The target is small ribosomal subunit protein uS9.

Target sequence: MAENQYYGTGRRKSSAARVFIKPGNGKIVINQRSLEQYFGRETARMVVRQPLELVDMVEKLDLYITVKGGGISGQAGAIRHGITRALMEYDESLRGELRKAGFVTRDARQVERKKVGLRKARRRPQFSKR

Starting minibinder: EKTLAELLRDMERGALEGDRKALIIAHVAIDAIADEKERQGSGGERRYYERLAELMLERYAELSHAMEERLRRQ

Backbone model:
Amino acid sequence: MAENQYYGTGRRKSSAARVFIKPGNGKIVINQRSLEQYFGRETARMVVRQPLELVDMVEKLDLYITVKGGGISGQAGAIRHGITRALMEYDESLRGELRKAGFVTRDARQVERKKVGLRKARRRPQFSKR
Amino acid sequence: EKTLAELLRDMERGALEGDRKALIIAHVAIDAIADEKERQGSGGERRYYERLAELMLERYAELSHAMEERLRRQ
Repeated sequence: MAENQYYGTGRRKSSAARVFIKPGNGKIVINQRSLEQYFGRETARMVVRQPLELVDMVEKLDLYITVKGGGISGQAGAIRHGITRALMEYDESLRGELRKAGFVTRDARQVERKKVGLRKARRRPQFSKR
Repeated sequence: EKTLAELLRDMERGALEGDRKALIIAHVAIDAIADEKERQGSGGERRYYERLAELMLERYAELSHAMEERLRRQ
């Protein structure tokens, strides 16, 4: 049986990423290239590392990532999203910190409930259909 | 919760103090504003916030390089 791997997917704009993580020493491979080879732009590399830096796991995990579609910024965002979800699979206790920092995508049902009484809140519609 | 002004102050404070986590949190919040503007159909506002987030990352990178250079000199 293979060593445990933890998995997450991420999307941003037209980009999609698949992220596999396992215990390791900080290796990040994207489409069979190193992080530095894949993203020449430093800001994109910083975006990719953000969730790992937040929870102090940069040098503790190896990441194997495939990404496709979109441009550089979309791909970096998709990877960040996938890393966040993989981290929560790896260690559920990280969810709180990741959520407080804003890396966890909002639950669509939660957003709709919190937006009750939108722009027309002071006006009550009449249901005269019956 | 936090206003844009508060987020920018958090970014600046984090950069000056070398607080990487504070910078990350502020950047993610600005990115989330851009995403919300896109969902609302406000493409011009999305571009504005995306550009702001990118400038903040560039500022953070500059500060990180300056800190590394200072340590090398010491």

All structures and outcomes here are model predictions, untested by experiment.

## K21R+H27A+D35E

Binder K21 packs on target L54, hydrogen-bonds to its backbone and pairs with D56. Binder H27 hydrogen-bonds to target Q50, and D35 pairs with target R12. Would K21R+H27A+D35E make a stronger or a weaker candidate? Far weaker, the model predicts. No reliable pose emerges, and the blame cannot be divided, so the starting design stays.

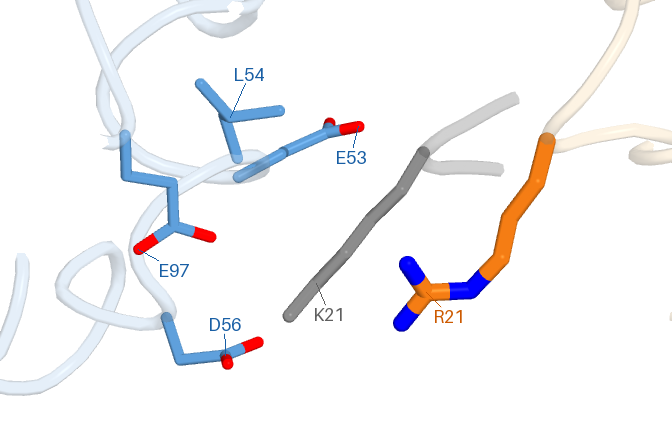
K21R beside target E53, L54, D56 and E97, with the old side chain gray, the new one orange and target residues blue. These views use one predicted model apiece and draw its polar contacts as dashes; only those that persist from model to model count as bonds in the text.

## I24R+D35E+E54W

Binder I24 rests on target Q50, E53 and F103, D35 pairs with target R12, and E54 hydrogen-bonds to target T43. Is I24R+D35E+E54W bad news for binding? Yes, predicted binding suffers badly, with no convincing pose. Burying arginine's charge is one possible cause.

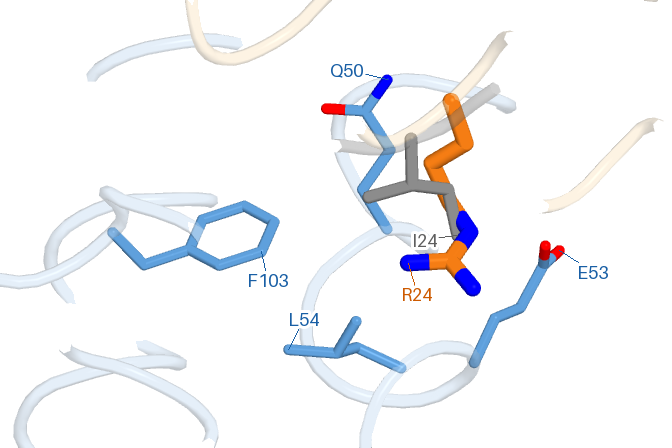
I24R beside target Q50, E53, L54 and F103.

## Y60F+A61L

Binder Y60 lies against target M46, and A61 against target E42. Does Y60F+A61L help or hurt? Neither, by prediction, so it is set aside. Phenylalanine keeps the contact and leucine also reaches M46, suggesting this patch tolerates modest nonpolar changes.

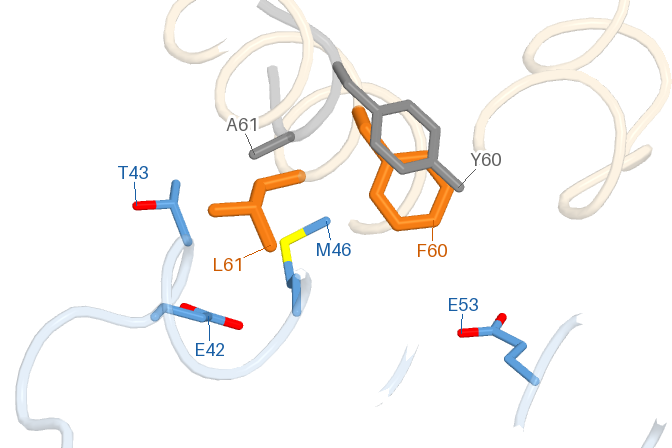
Y60F+A61L beside target E42, T43 and M46.

## E50Q

Binder E50 forms salt bridges with target R12 and K13. Would you keep E50Q or drop it? Drop it; predicted binding declines. Glutamine makes no lasting contact and the binder shifts. The side chains are similar in size, so the lost charge probably matters.

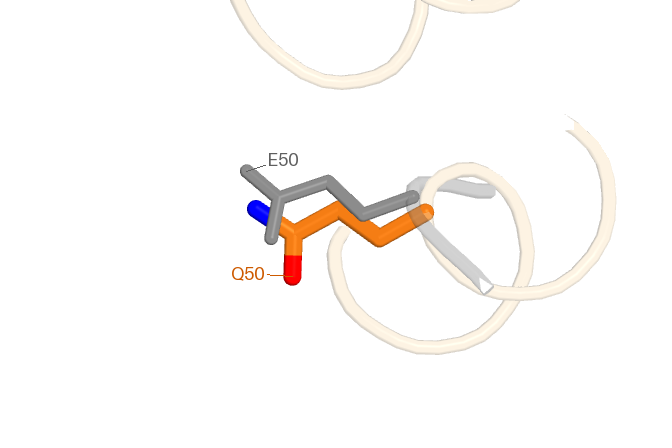
E50Q, with no target residue close enough to draw.

## I24P+E58F+Y60F

Binder I24 packs against target Q50, E53 and F103, E58 against target T43, and Y60 against target M46. Does I24P+E58F+Y60F improve on the best design so far? No, modelled binding falls sharply and no pose is credible. Proline disrupts helices, making it a suspect, though it is not tested alone.

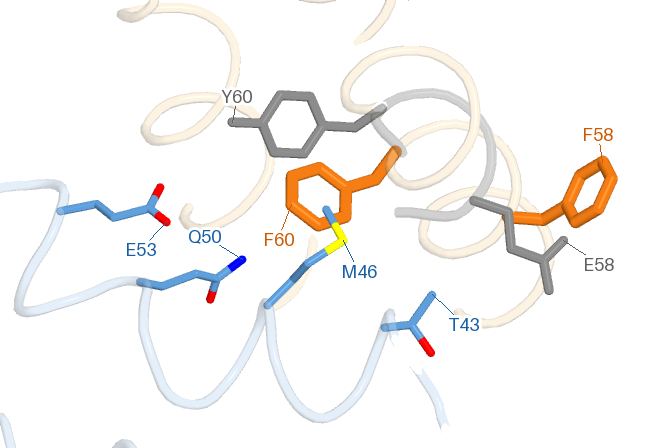
E58F and Y60F beside target T43, M46, Q50 and E53.

## K21L

Binder K21 holds target L54 and D56. With K21L, is binding tighter, looser or the same? Much looser, the model says, and it finds no dependable pose. Leucine is hydrophobic but can form neither lysine's salt bridge nor its side-chain hydrogen bond, so the charged tip seems important.

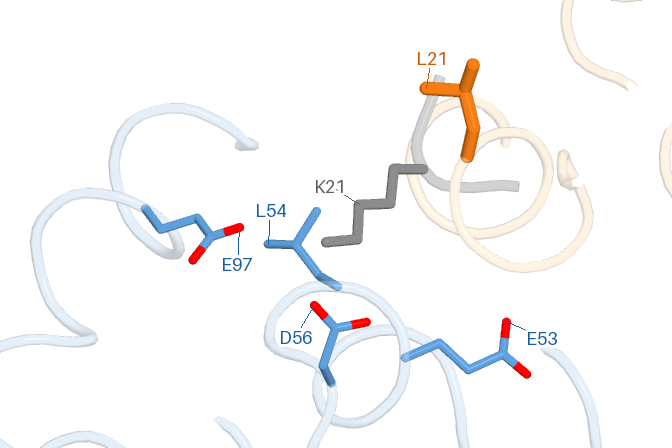
K21L beside target E53, L54, D56 and E97.

## V28M

Binder V28 sits against target G102 and F103. Would V28M be a stronger or a weaker candidate? Stronger, by prediction, and it becomes the best design so far. Methionine reaches target R80 and A101, and the binder shifts, bringing its I24 onto target L54. A longer, flexible side chain probably fills this space better.

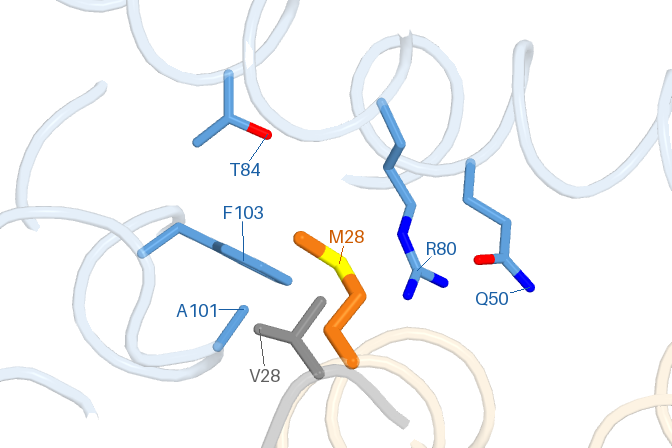
V28M beside target R80, A101 and F103.

## R46K

Binder R46 has no stable contact with the target. Is R46K bad news? No, predicted binding is about the same, and R46 stays. Lysine keeps the charge and likewise holds nothing, although the pose moves.

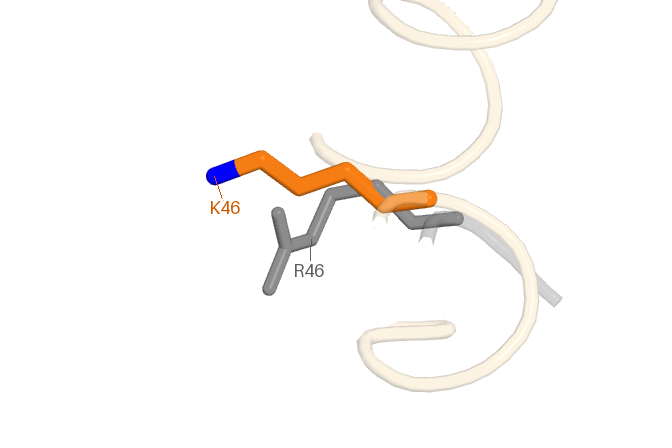
R46K, with no target residue in range.

## L4M+R20Y+K21V

Binder L4 has no steady partner, R20 pairs with target E53, and K21 engages target L54 and D56. Does L4M+R20Y+K21V help or hurt? It hurts predicted binding greatly. In a different pose, tyrosine lies on target M46 and E53 while valine only grazes L54. Losing the salt bridges to this acidic patch is a plausible cause.

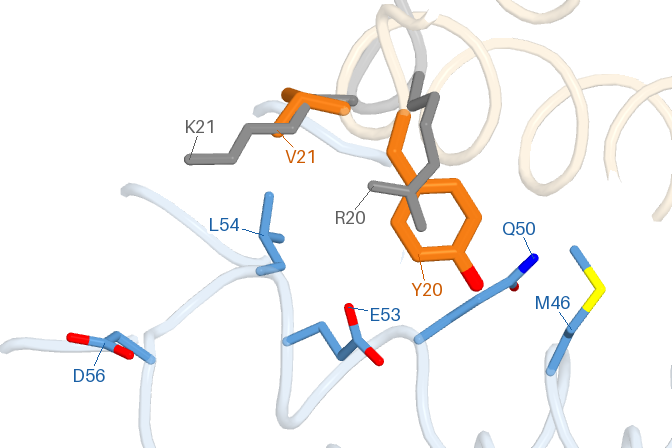
R20Y and K21V beside target M46, E53, L54 and D56.

## T3S+M28V+I33R

Binder M28 packs on target R80 and A101, while T3 and I33 make no lasting contact. Would you keep T3S+M28V+I33R? Drop it; computed binding weakens. Valine returns to target G102 and F103, and the other new residues hold nothing. Undoing V28M is the likeliest explanation.

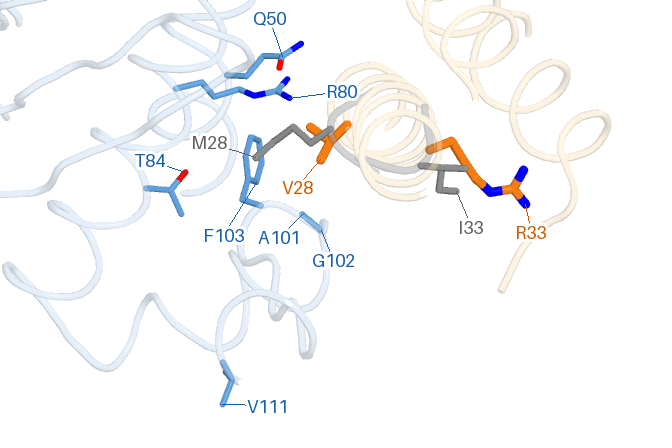
M28V and I33R, with target R80, A101, G102 and F103.

## I24S

Binder I24 now nestles against target Q50, E53 and L54. Does I24S improve binding? No, it is predicted to decline steeply. Serine merely brushes Q50, and contacts gained elsewhere as the binder shifts do not compensate. This site appears to need nonpolar bulk.

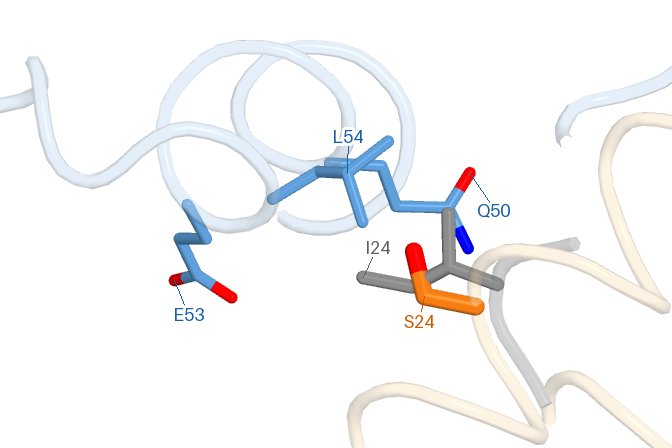
I24S beside target Q50, E53 and L54.

## H27W

Binder H27 hydrogen-bonds to target Q50 and R80. Does H27W make binding tighter, looser or the same? Tighter, the model predicts, and it is carried forward with V28M. Tryptophan packs against target V47, Q50 and R80, and binder Y60 trades a hydrogen bond to target E53 for one to Q50. The broader ring probably covers this surface better.

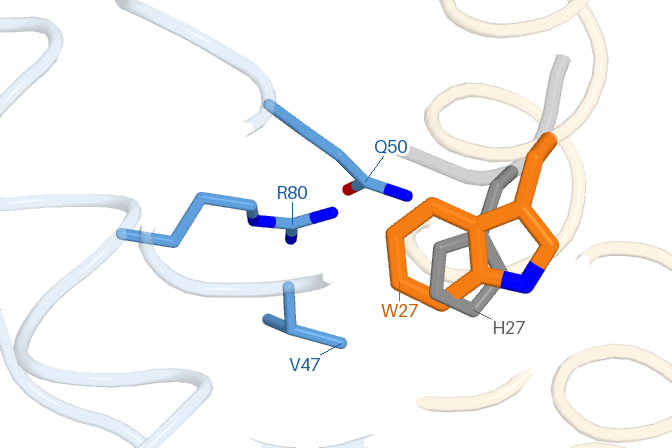
H27W beside target V47, Q50 and R80.

## I33R

Binder I33 has no regular partner on the target. Would I33R alone be a stronger or a weaker candidate? Neither; it is predicted to be equivalent and is not adopted. Arginine finds no partner either, and contacts gained and lost elsewhere seem to cancel.

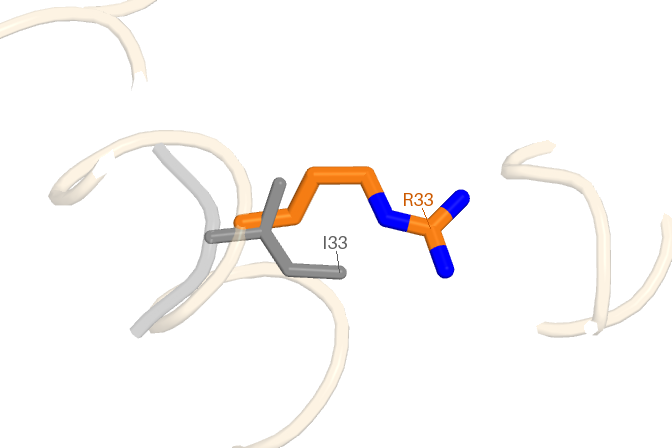
I33R, with no target residue nearby.

## E50D+A61E+S64A

Binder E50 now only skims target K13, A61 packs on target M46, and S64 grazes that same methionine. Is E50D+A61E+S64A bad news? Yes, modelled binding suffers severely, leaving no trustworthy pose. A charge against M46 or a shorter acid at position 50 could each contribute.

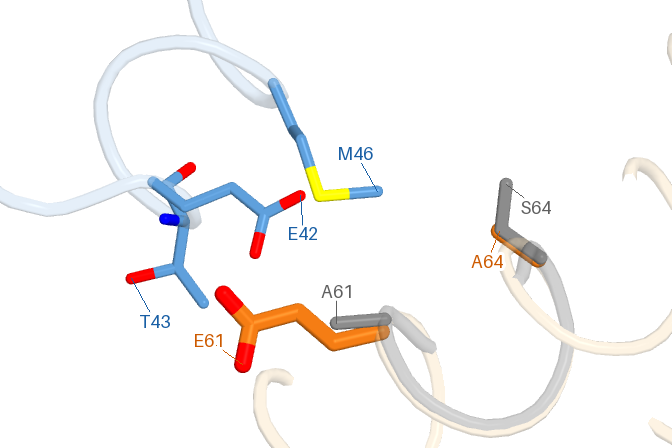
A61E and S64A beside target E42, T43 and M46.

## W27H+M28I

Binder W27 covers target V47, Q50 and R80, and M28 now rests on target F103. Does W27H+M28I help or hurt? It hurts, by prediction. Histidine resumes its hydrogen bonds to Q50 and R80, and isoleucine touches R80. Both favorable substitutions are gone, so isoleucine cannot be judged separately.

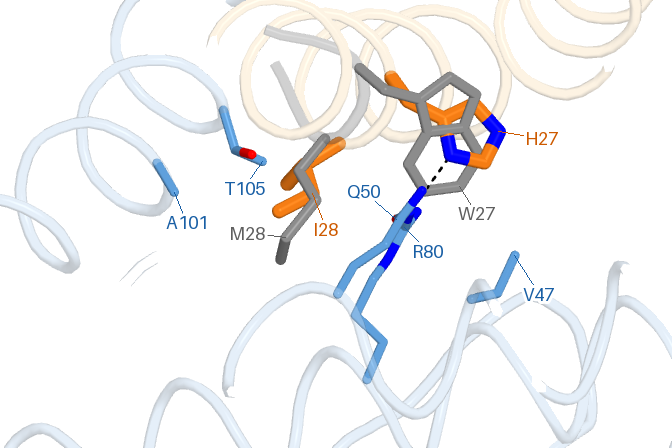
W27H+M28I beside target V47, Q50, R80 and A101.

## K21E+E38D

Binder K21 packs on target L54 and pairs with D56 and E97, while binder E38 pairs with target R12 and K13. Would you keep K21E+E38D? Drop it; predicted binding collapses, without a reliable pose. Glutamate would face like charges and probably be repelled, though shortening E38 may also cost something.

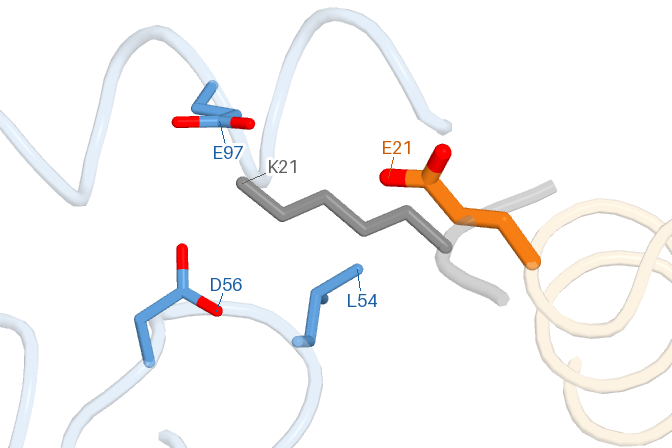
K21E beside target L54, D56 and E97.

## G14A+L16E+E36R

Binder G14, L16 and E36 all lack steady target contacts. Does G14A+L16E+E36R improve on the best design so far? Yes, predicted binding improves, and all three are kept. The new residues also stay clear of the target. As the pose shifts, binder W27 gives up packing on target V47 and R80 and hydrogen-bonds to Q50. The contacts do not explain the gain, though alanine may steady the first helix.

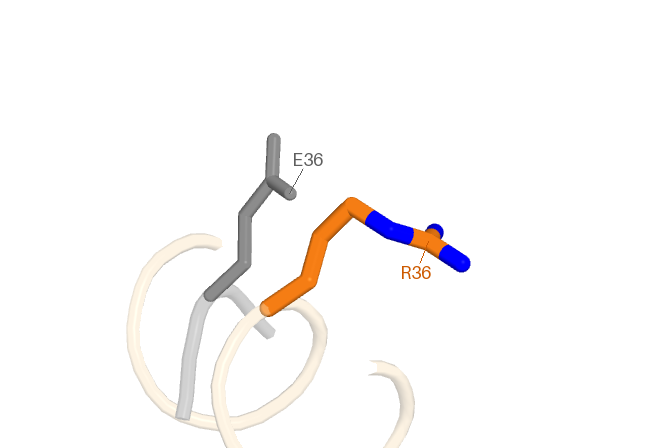
E36R, with no target residue close enough to show.

## R20K+D31H+A61Q

Binder R20 leans on target E53, D31 pairs with target R12 and R80, and A61 sits on target M46. With R20K+D31H+A61Q, is binding tighter, looser or the same? Far looser, as modelled. Lysine pairs with target D56, histidine packs on target V47, and glutamine scarcely reaches target E42 and M46. Losing D31's salt bridges, along with binder E38's link to target K13, may explain the drop.

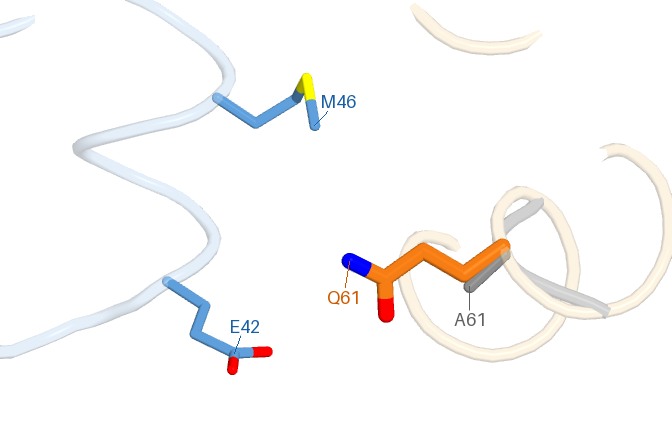
A61Q beside target E42 and M46.

## I33R+G41A

Neither binder I33 nor the loop residue G41 holds the target. Would I33R+G41A be a stronger or a weaker candidate? Stronger, the model predicts, and both are kept. No new contact accounts for this. I33R was neutral in an earlier design, hinting that alanine stiffens the loop usefully, but G41A is never tried alone.

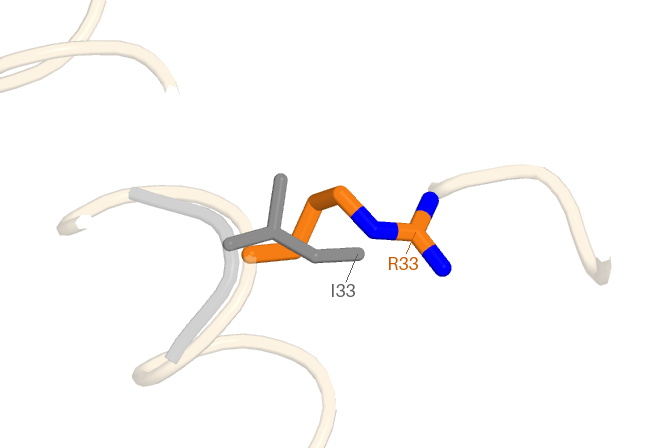
I33R, with no target residue within drawing distance.

## What the target favors

The best design overall carries G14A+L16E+H27W+V28M+I33R+E36R+G41A. It is predicted to bind far better than the start, through a confidently modelled interface.

Final sequence: EKTLAELLRDMERAAEEGDRKALIIAWMAIDARADRKERQASGGERRYYERLAELMLERYAELSHAMEERLRRQ

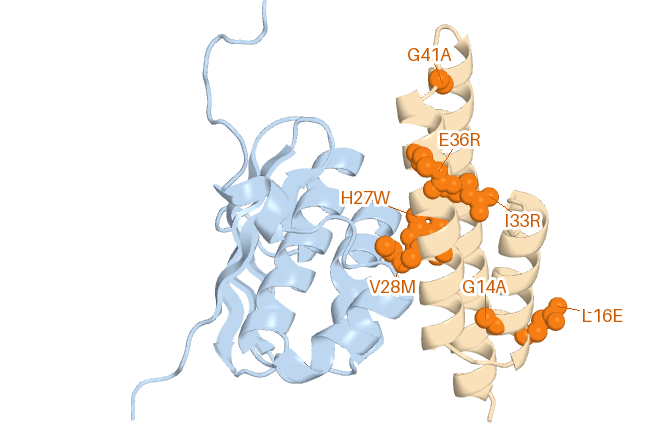
The final complex, with the target pale blue, the binder pale orange and substituted side chains as orange spheres.

The predictions favor large, mostly nonpolar side chains in the middle of the binder's second helix. I24 packs on target Q50, E53, L54 and F103, M28 on target R80 and F103, and W27 hydrogen-bonds to target Q50. On the third helix, binder L57, Y60 and A61 cover the patch around target T43, M46 and V47.

They also favor complementary charges on either side. Binder K21 meets target D56 and E97, while the binder's acidic D31, D35, E38 and E50 face the basic patch of target R12, K13 and R80. Changes away from the interface can help too, for less certain reasons.

The clearest things to avoid are removing the positive charge at binder position 21, shrinking I24 to a small polar residue and neutralizing E50. Replacing D31 or putting a polar side chain at position 61 also looks risky, though that evidence comes only from combined substitutions.